# Editing a nanobody against a DUF1488 family protein

Our target is a DUF1488 family protein from Burkholderiales.

Target sequence: MQFEECTEGPFRIYAGAVEAPLGEGYIAALVVRRIDDGTPRGAETFRDESLACGYRWGTARDAQFYAMRRARQIINRELSTNP

Starting nanobody, numbered sequentially along the chain: EVQLQASGGGFVQPGGSLRLSCAASGSILLLFGVGWFRQAPGKEREFVSAISFGSSSTSYYADSVKGRFTISRDNSKNTVYLQMNSLRAEDTATYYCAPWSSSYGGPFSGYWGQGTQVTVSS

In silico complex, binder last:
């Protein structure tokens, strides 16, 4: 599973896995930006490069899957409060 | 899929210089740092240098290259450079660049391209 870069509605999602030192698995990382404000880069809505308090996933795929699931939760909450 | 492209390798004599380039086709370099790694045949991939993203970026170097290598970023070209001076035979390796998390100090998985060969020999 490669780094996920995709658009969902007015949001751009950057979700991936960081290699932990000593081969101790992978750390889930997430950045979400809102791109409907007319700026070239949008505005950063969320950033955490050590999701789940730095939990170590056994594969990059599992870390990336968690990051994507978290991204959708964040987007749904953001749309509910700032449509 | 975002891919980083390393280039600028070649053959050089000991004491010589090369400049490597790491260019991205997407926005990844605007959001994350870049790390340089190298691997010689039969050896593990090792960290060389990294630069964090942002206006107050910080540069990092492995002890074996401090004072000889300089990492820099050109935001207008979406490119990171590794200037390698005073090259030694032990610097011979394939050099790779990858997006790099400054929060944890490690590379993002899945971004290793083909790399660029650096050979230092008489």
């Amino acid at each position: 599973m490669q780094f996920e870069e995709c658009t969902e509605g007015p949001f751009r999602i950057y979700a991936g896995a960081v290699e932990a030192p000593l081969g101790e698995g992978y750390i889930a990382a997430l950045v979400v930006r809102r791109i409907d404000d007319g700026t070239p880069r949008g505005a950063e809505t969320f950033r955490d490069e050590s999701l789940a308090c730095g939990y170590r996933w056994g594969t990059a795929r599992d870390a990336q899957f968690y990051a994507m699931r978290r991204a959708r939760q964040i987007i749904n909450r953001e749309l509910s409060t700032n449509p | 899929e975002v891919q980083l492209q390393a280039s600028g390798g070649g053959f050089v004599q000991p004491g010589g210089s090369l400049r490597l380039s790491c260019a991205a086709s997407g926005s990844i370099l605007l959001l994350f740092g870049v790390g340089w790694f190298r691997q010689a045949p039969g050896k593990e991939r090792e960290f060389v240098s990294a630069i964090s993203f942002g206006s107050s970026s910080t540069s990092y170097y492995a002890d074996s290259v401090k004072g000889r290598f300089t990492i820099s970023r050109d935001n207008s070209k979406n490119t990171v450079y590794l200037q390698m001076n005073s090259l030694r035979a032990e610097d011979t390796a394939t050099y790779y660049c990858a997006p790099w998390s400054s929060s944890y100090g490690g590379p993002f998985s899945g971004y290793w391209g083909q790399g660029t060969q650096v050979t230092v020999s008489s």

Every structure and outcome we discuss is computed, and none is measured in the laboratory.

## 1. F32I

We begin with F32I in the binder's CDR1, and predicted affinity falls. Phe32 rests against the target's Phe3, Val31 and Glu49. With isoleucine there is no reliable pose, so we can only infer that a shorter, branched side chain fills this largely hydrophobic spot less well. The starting design remains the running best.

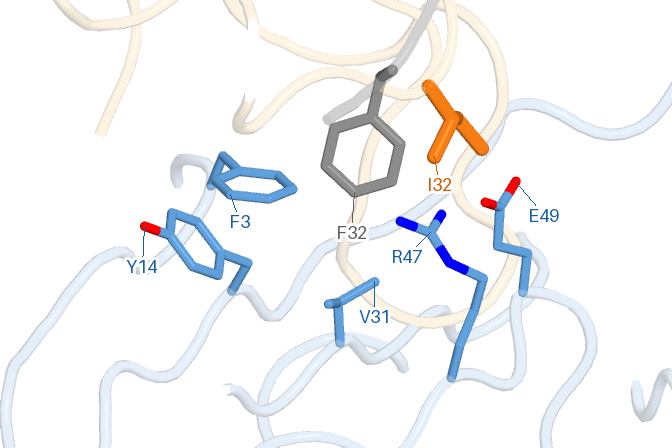
F32I overlaid on the earlier pose, with the old side chain gray, the new one orange, and target residues including Phe3, Val31 and Glu49 blue. Each close-up shows one of several predicted models, with close polar atoms joined by dashes; the description keeps to bonds found in a majority of the models.

## 2. P107G

P107G, in CDR3, gives a predicted loss. Pro107 lies against the target's Glu19, and their backbones share a hydrogen bond. The glycine design cannot be placed with confidence; perhaps proline's ring holds the loop in shape for that pairing.

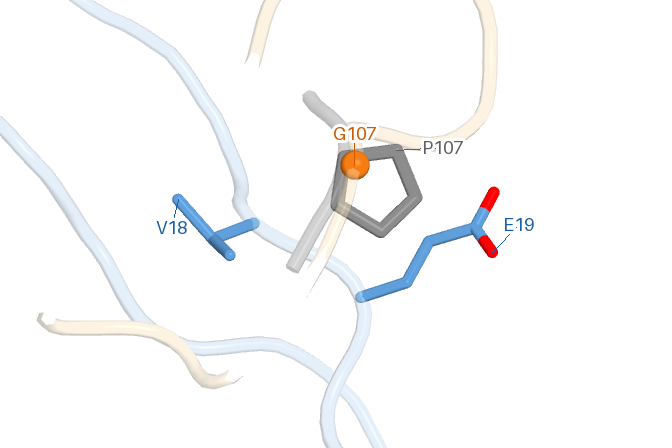
P107G overlaid on the earlier pose, beside target Val18 and Glu19.

## 3. G106V and F108I

With G106V and F108I together in CDR3, predicted affinity decreases. Gly106 only grazes the target's Val18 and Glu19, while Phe108 covers a nonpolar strand surface formed by target Phe3, Gly16, Val18 and Ala29. Losing that ring could be costly, but the new pose is uncertain and either edit may be responsible.

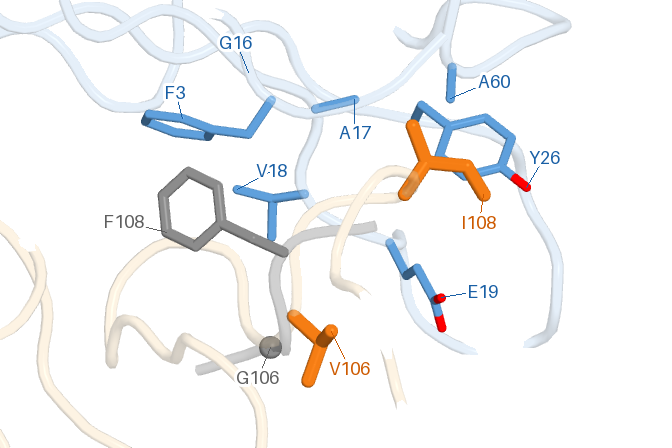
G106V and F108I overlaid on the earlier pose, near target Phe3, Gly16, Val18 and Glu19.

## 4. L31F

Back in CDR1, with L31F, predicted affinity rises. Like the leucine, Phe31 touches the target's Tyr14 and Arg33 and makes a backbone hydrogen bond to Arg47. The partners are unchanged, but a flat ring plausibly fits better against tyrosine and arginine. This design becomes the running best.

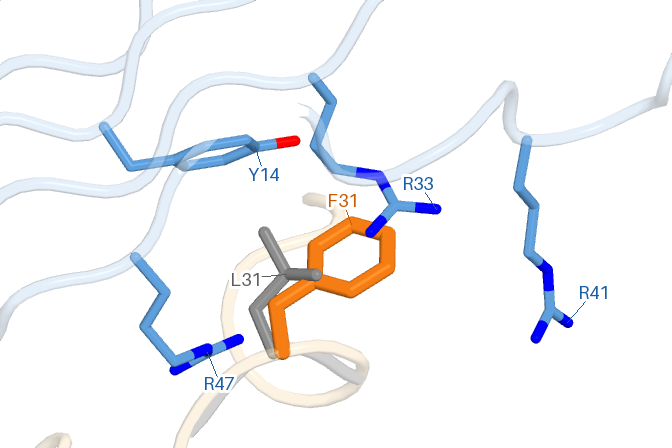
L31F with target Tyr14, Arg33, Arg41 and Arg47.

## 5. F32L and S103G

Pairing F32L with S103G brings a large predicted loss. In the running best, Phe32 meets the target's Phe3, Tyr14 and Val31, while Ser103 in CDR3 just brushes Glu49. No dependable pose emerges. The result echoes F32I, though we cannot separate the two edits.

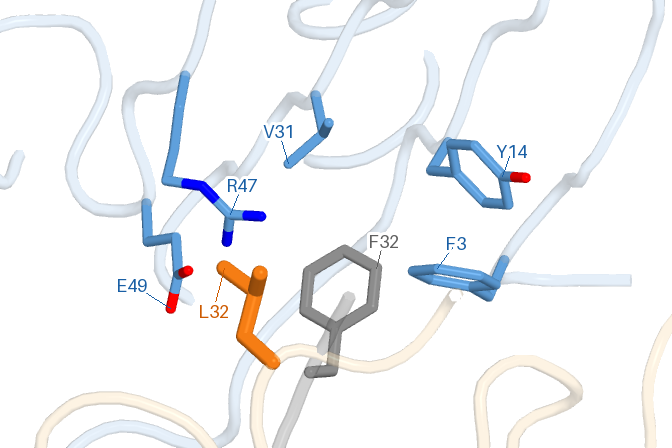
F32L overlaid on the earlier pose, near target Phe3, Tyr14 and Val31.

## 6. F108Y

Now take F108Y: predicted affinity increases sharply. The ring still covers the target's Phe3, Gly16, Val18 and Ala29, and tyrosine adds a hydrogen bond to Glu49. Its hydroxyl probably supplies a partner for that carboxylate while preserving the nonpolar fit. The binder's Ser27 and Phe31 lose touch with target Tyr14, yet this is our new running best, carrying Phe31 and Tyr108.

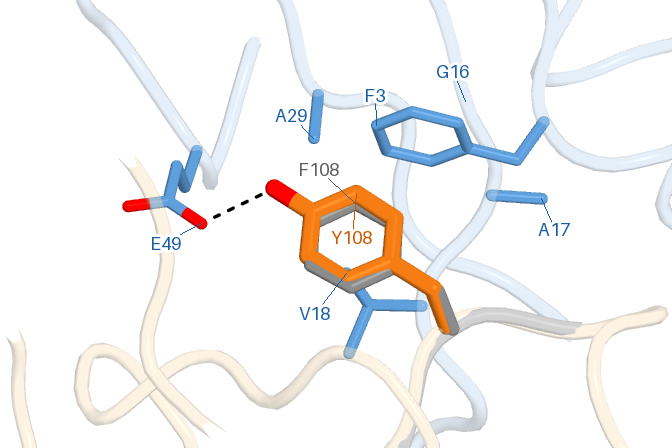
F108Y with target Phe3, Gly16, Val18, Ala29 and Glu49.

## 7. S103V

For S103V, predicted affinity falls steeply. Serine hardly reaches the target's Glu49, and valine only skims Glu49 and Ser50. Nearby, the binder's Tyr104 gains a hydrogen bond to Ser50 but leaves Gly54, and Ser101 loses its packing against Glu49. A branched hydrophobic residue may unsettle CDR3 beside this polar target loop.

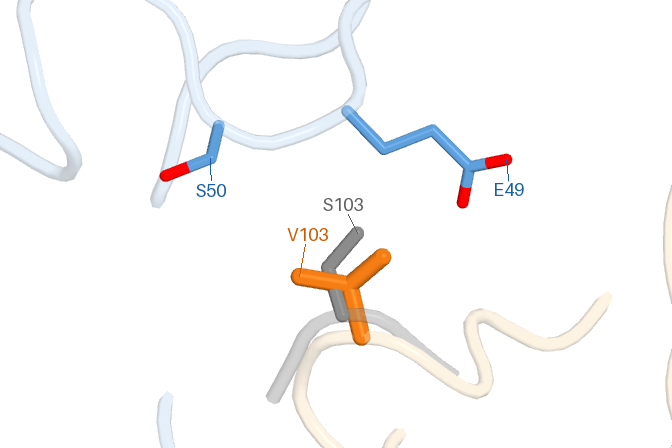
S103V beside target Glu49 and Ser50.

## 8. L30E

L30E, in CDR1, leaves predicted affinity essentially unchanged. Leu30 leans on the target's Arg41, and glutamate keeps that contact while adding a salt bridge. Why no benefit? The attraction may merely repay the cost of drawing charged groups out of water. The running best keeps leucine.

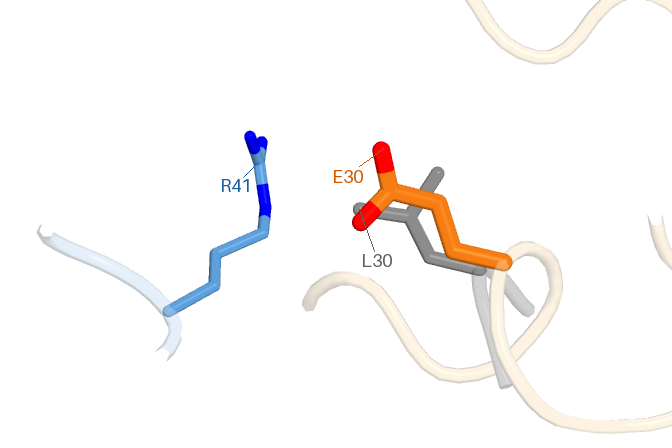
L30E beside target Arg41.

## 9. P107W

The edit P107W produces a large predicted loss. Tryptophan retains the backbone hydrogen bond to the target's Glu19 but loses proline's packing there, and the neighboring binder Tyr108 comes away from target Gly16. Taken with the glycine result, this suggests that proline's compact, constrained shape matters.

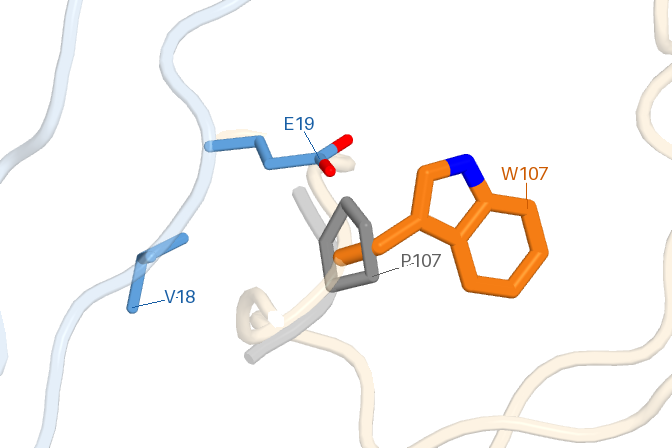
P107W beside target Val18 and Glu19.

## 10. S109A

With S109A in CDR3, predicted affinity decreases substantially. Both residues sit against the target's Ala17 and Tyr26, with a backbone hydrogen bond to Ala17. Elsewhere, CDR1 regains contact with target Tyr14, while CDR3 loses some packing on Glu49 and Gly54. These shifts do not readily explain so large a drop.

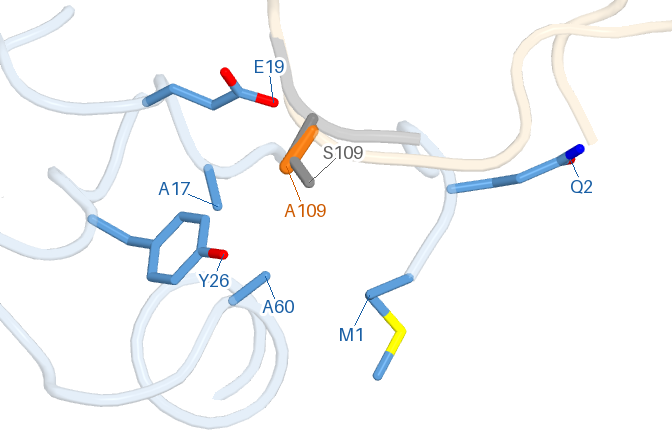
S109A near target Gln2, Ala17 and Tyr26.

## 11. F31L

F31L restores the original leucine, and predicted affinity falls a long way. Phe31 here lies against the target's Arg33 and Arg41; leucine touches Tyr14 and Arg33 instead, keeping the backbone bond to Arg47. The preference for phenylalanine thus holds with Tyr108 present, perhaps because a ring suits the flat ends of arginine side chains.

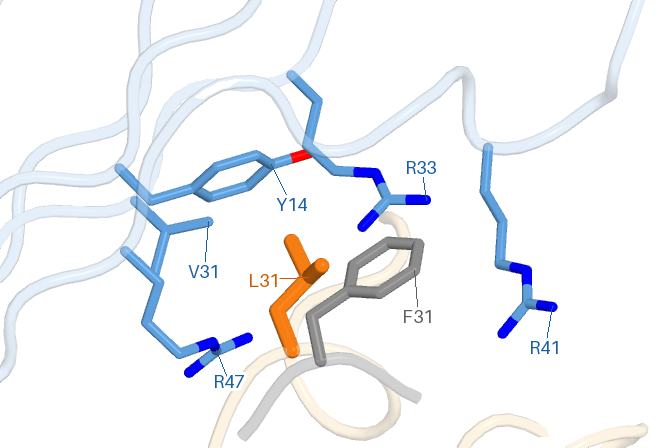
F31L with target Tyr14, Arg33, Arg41 and Arg47.

## 12. G106E and S109T

Combining G106E and S109T leads to a heavy predicted loss. The model offers no trustworthy pose. Glutamate replacing Gly106 might repel the target's Glu19, or threonine might crowd Ala17 and Tyr26 where Ser109 sits. We cannot tell these possibilities apart.

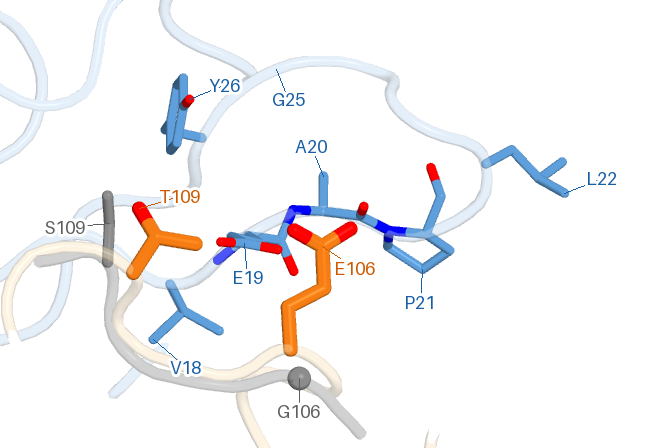
G106E and S109T overlaid on the earlier pose, near target Val18, Glu19 and Tyr26.

## 13. F31L and G106F

When F31L accompanies G106F, predicted affinity decreases greatly. The edits remove the ring beside target Arg33 and Arg41 and add bulk near Val18 and Glu19, leaving the pose unresolved. F31L alone already gives a large predicted loss, so we learn little about position 106.

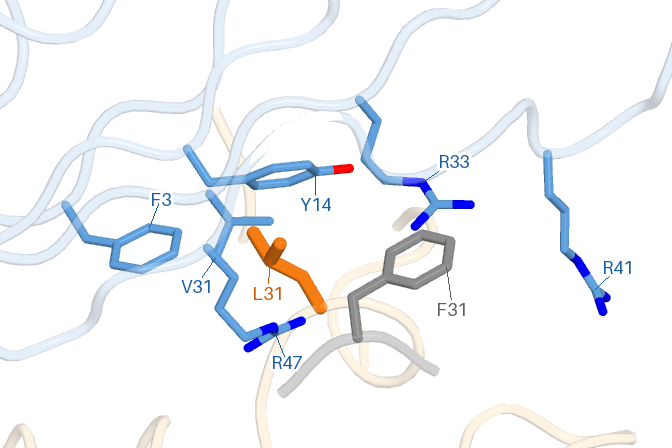
F31L overlaid on the earlier pose, near target Tyr14, Arg33 and Arg41.

## 14. F31G

F31G removes the side chain altogether, for a predicted loss. The backbone bond to the target's Arg47 survives, but packing on Arg33 and Arg41 disappears, as does binder Ser101's hydrogen bond to Glu49. Notice that glycine costs less than leucine, so size alone cannot explain this position's preference.

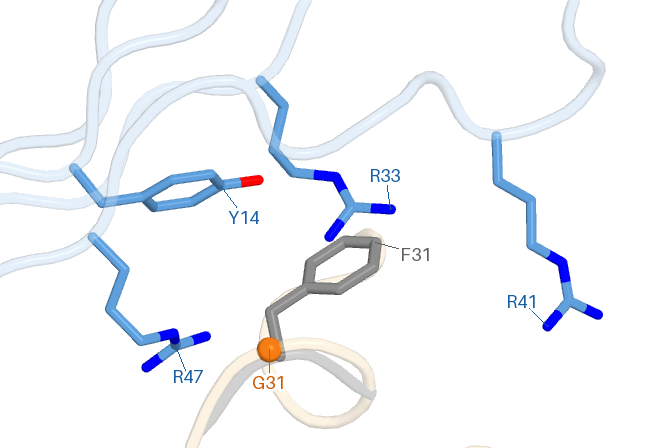
F31G with target Arg33, Arg41 and Arg47.

## 15. L30Y and S109G

Next come L30Y and S109G, and predicted affinity falls. Tyr30 keeps leucine's contact with the target's Arg41 and adds a hydrogen bond. Gly109 holds the backbone bond to Ala17 but gives up serine's packing on Ala17 and Tyr26. That lost packing is a plausible cause, although neither edit is tested alone.

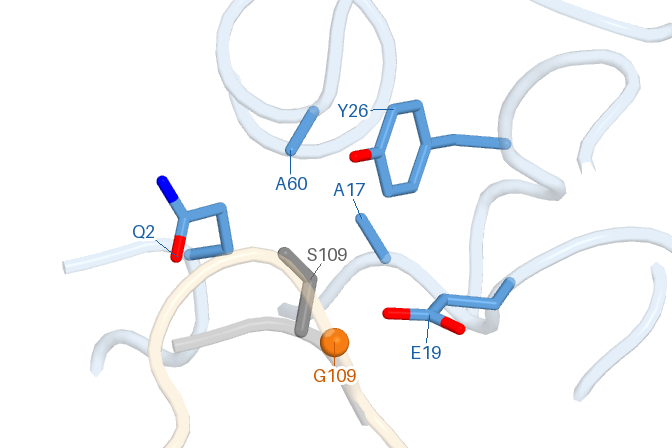
S109G near target Ala17 and Tyr26.

## 16. S109A and Y111F

Together, S109A and Y111F yield a predicted gain. Ala109 keeps the backbone bond to target Ala17 and now packs against Gln2 and Tyr26. In CDR3, Phe111 meets target Phe3 just as tyrosine does, and in CDR1, Phe31 regains Tyr14.

Recall that S109A alone is a large predicted loss. Adding Y111F reverses it, perhaps because the less polar ring lets this stretch settle differently. We do not know what Y111F would do alone. Both edits enter the running best.

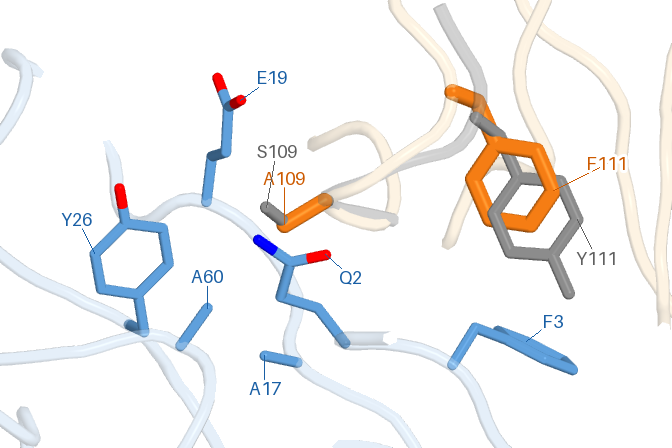
S109A and Y111F with target Gln2, Phe3, Ala17 and Tyr26.

## 17. F32V and Y104F

With F32V and Y104F, predicted affinity falls markedly. Val32 abandons the target's Phe3, Tyr14 and Val31 and only grazes Arg47 and Glu49. Phe104, in CDR3, keeps tyrosine's contacts with target Pro21, Ile27, Ser50 and Gly54. The contacts point toward position 32, though the missing hydroxyl at 104 may also contribute.

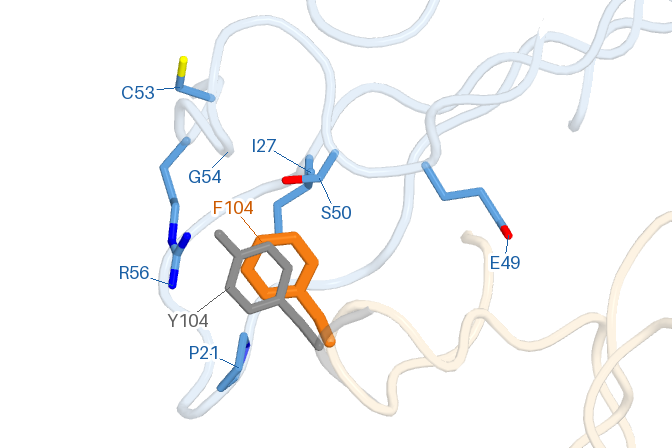
Y104F with target Pro21, Ile27, Ser50 and Gly54.

## What the predictions favor

The best overall is design 16, carrying L31F, F108Y, S109A and Y111F. Its modelled interface is confident, and it shows a large predicted gain over the start.

Final sequence: EVQLQASGGGFVQPGGSLRLSCAASGSILLFFGVGWFRQAPGKEREFVSAISFGSSSTSYYADSVKGRFTISRDNSKNTVYLQMNSLRAEDTATYYCAPWSSSYGGPYAGFWGQGTQVTVSS

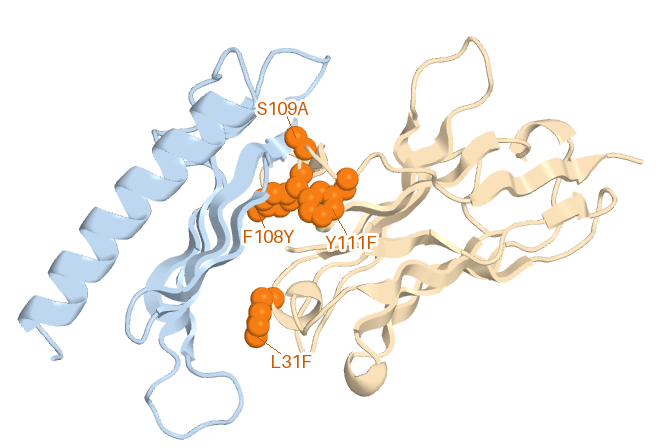
The final complex, with the target pale blue, the binder pale orange and side chains that differ from the start as orange spheres.

So what does this target want? The predictions favor aromatic rings across its strands. Binder position 108 does best with tyrosine, covering the patch around target Phe3 and Val18 while hydrogen bonding to Glu49. Phenylalanine is favored at 31, beside target Tyr14 and Arg33, and at 32, against Phe3 and Val31. Binder Tyr104 adds packing on target Pro21 and Ile27.

They also favor CDR3 backbone pairing with target Glu19 and Ala17, through proline at 107 and a small residue at 109, where alanine helps only alongside Phe111.

Avoid trading the rings at 31 and 32 for aliphatic side chains, replacing Pro107, or placing valine at 103. Gly106 is safest left alone, although it is never edited in isolation. And as position 30 shows, an extra salt bridge need not increase predicted affinity.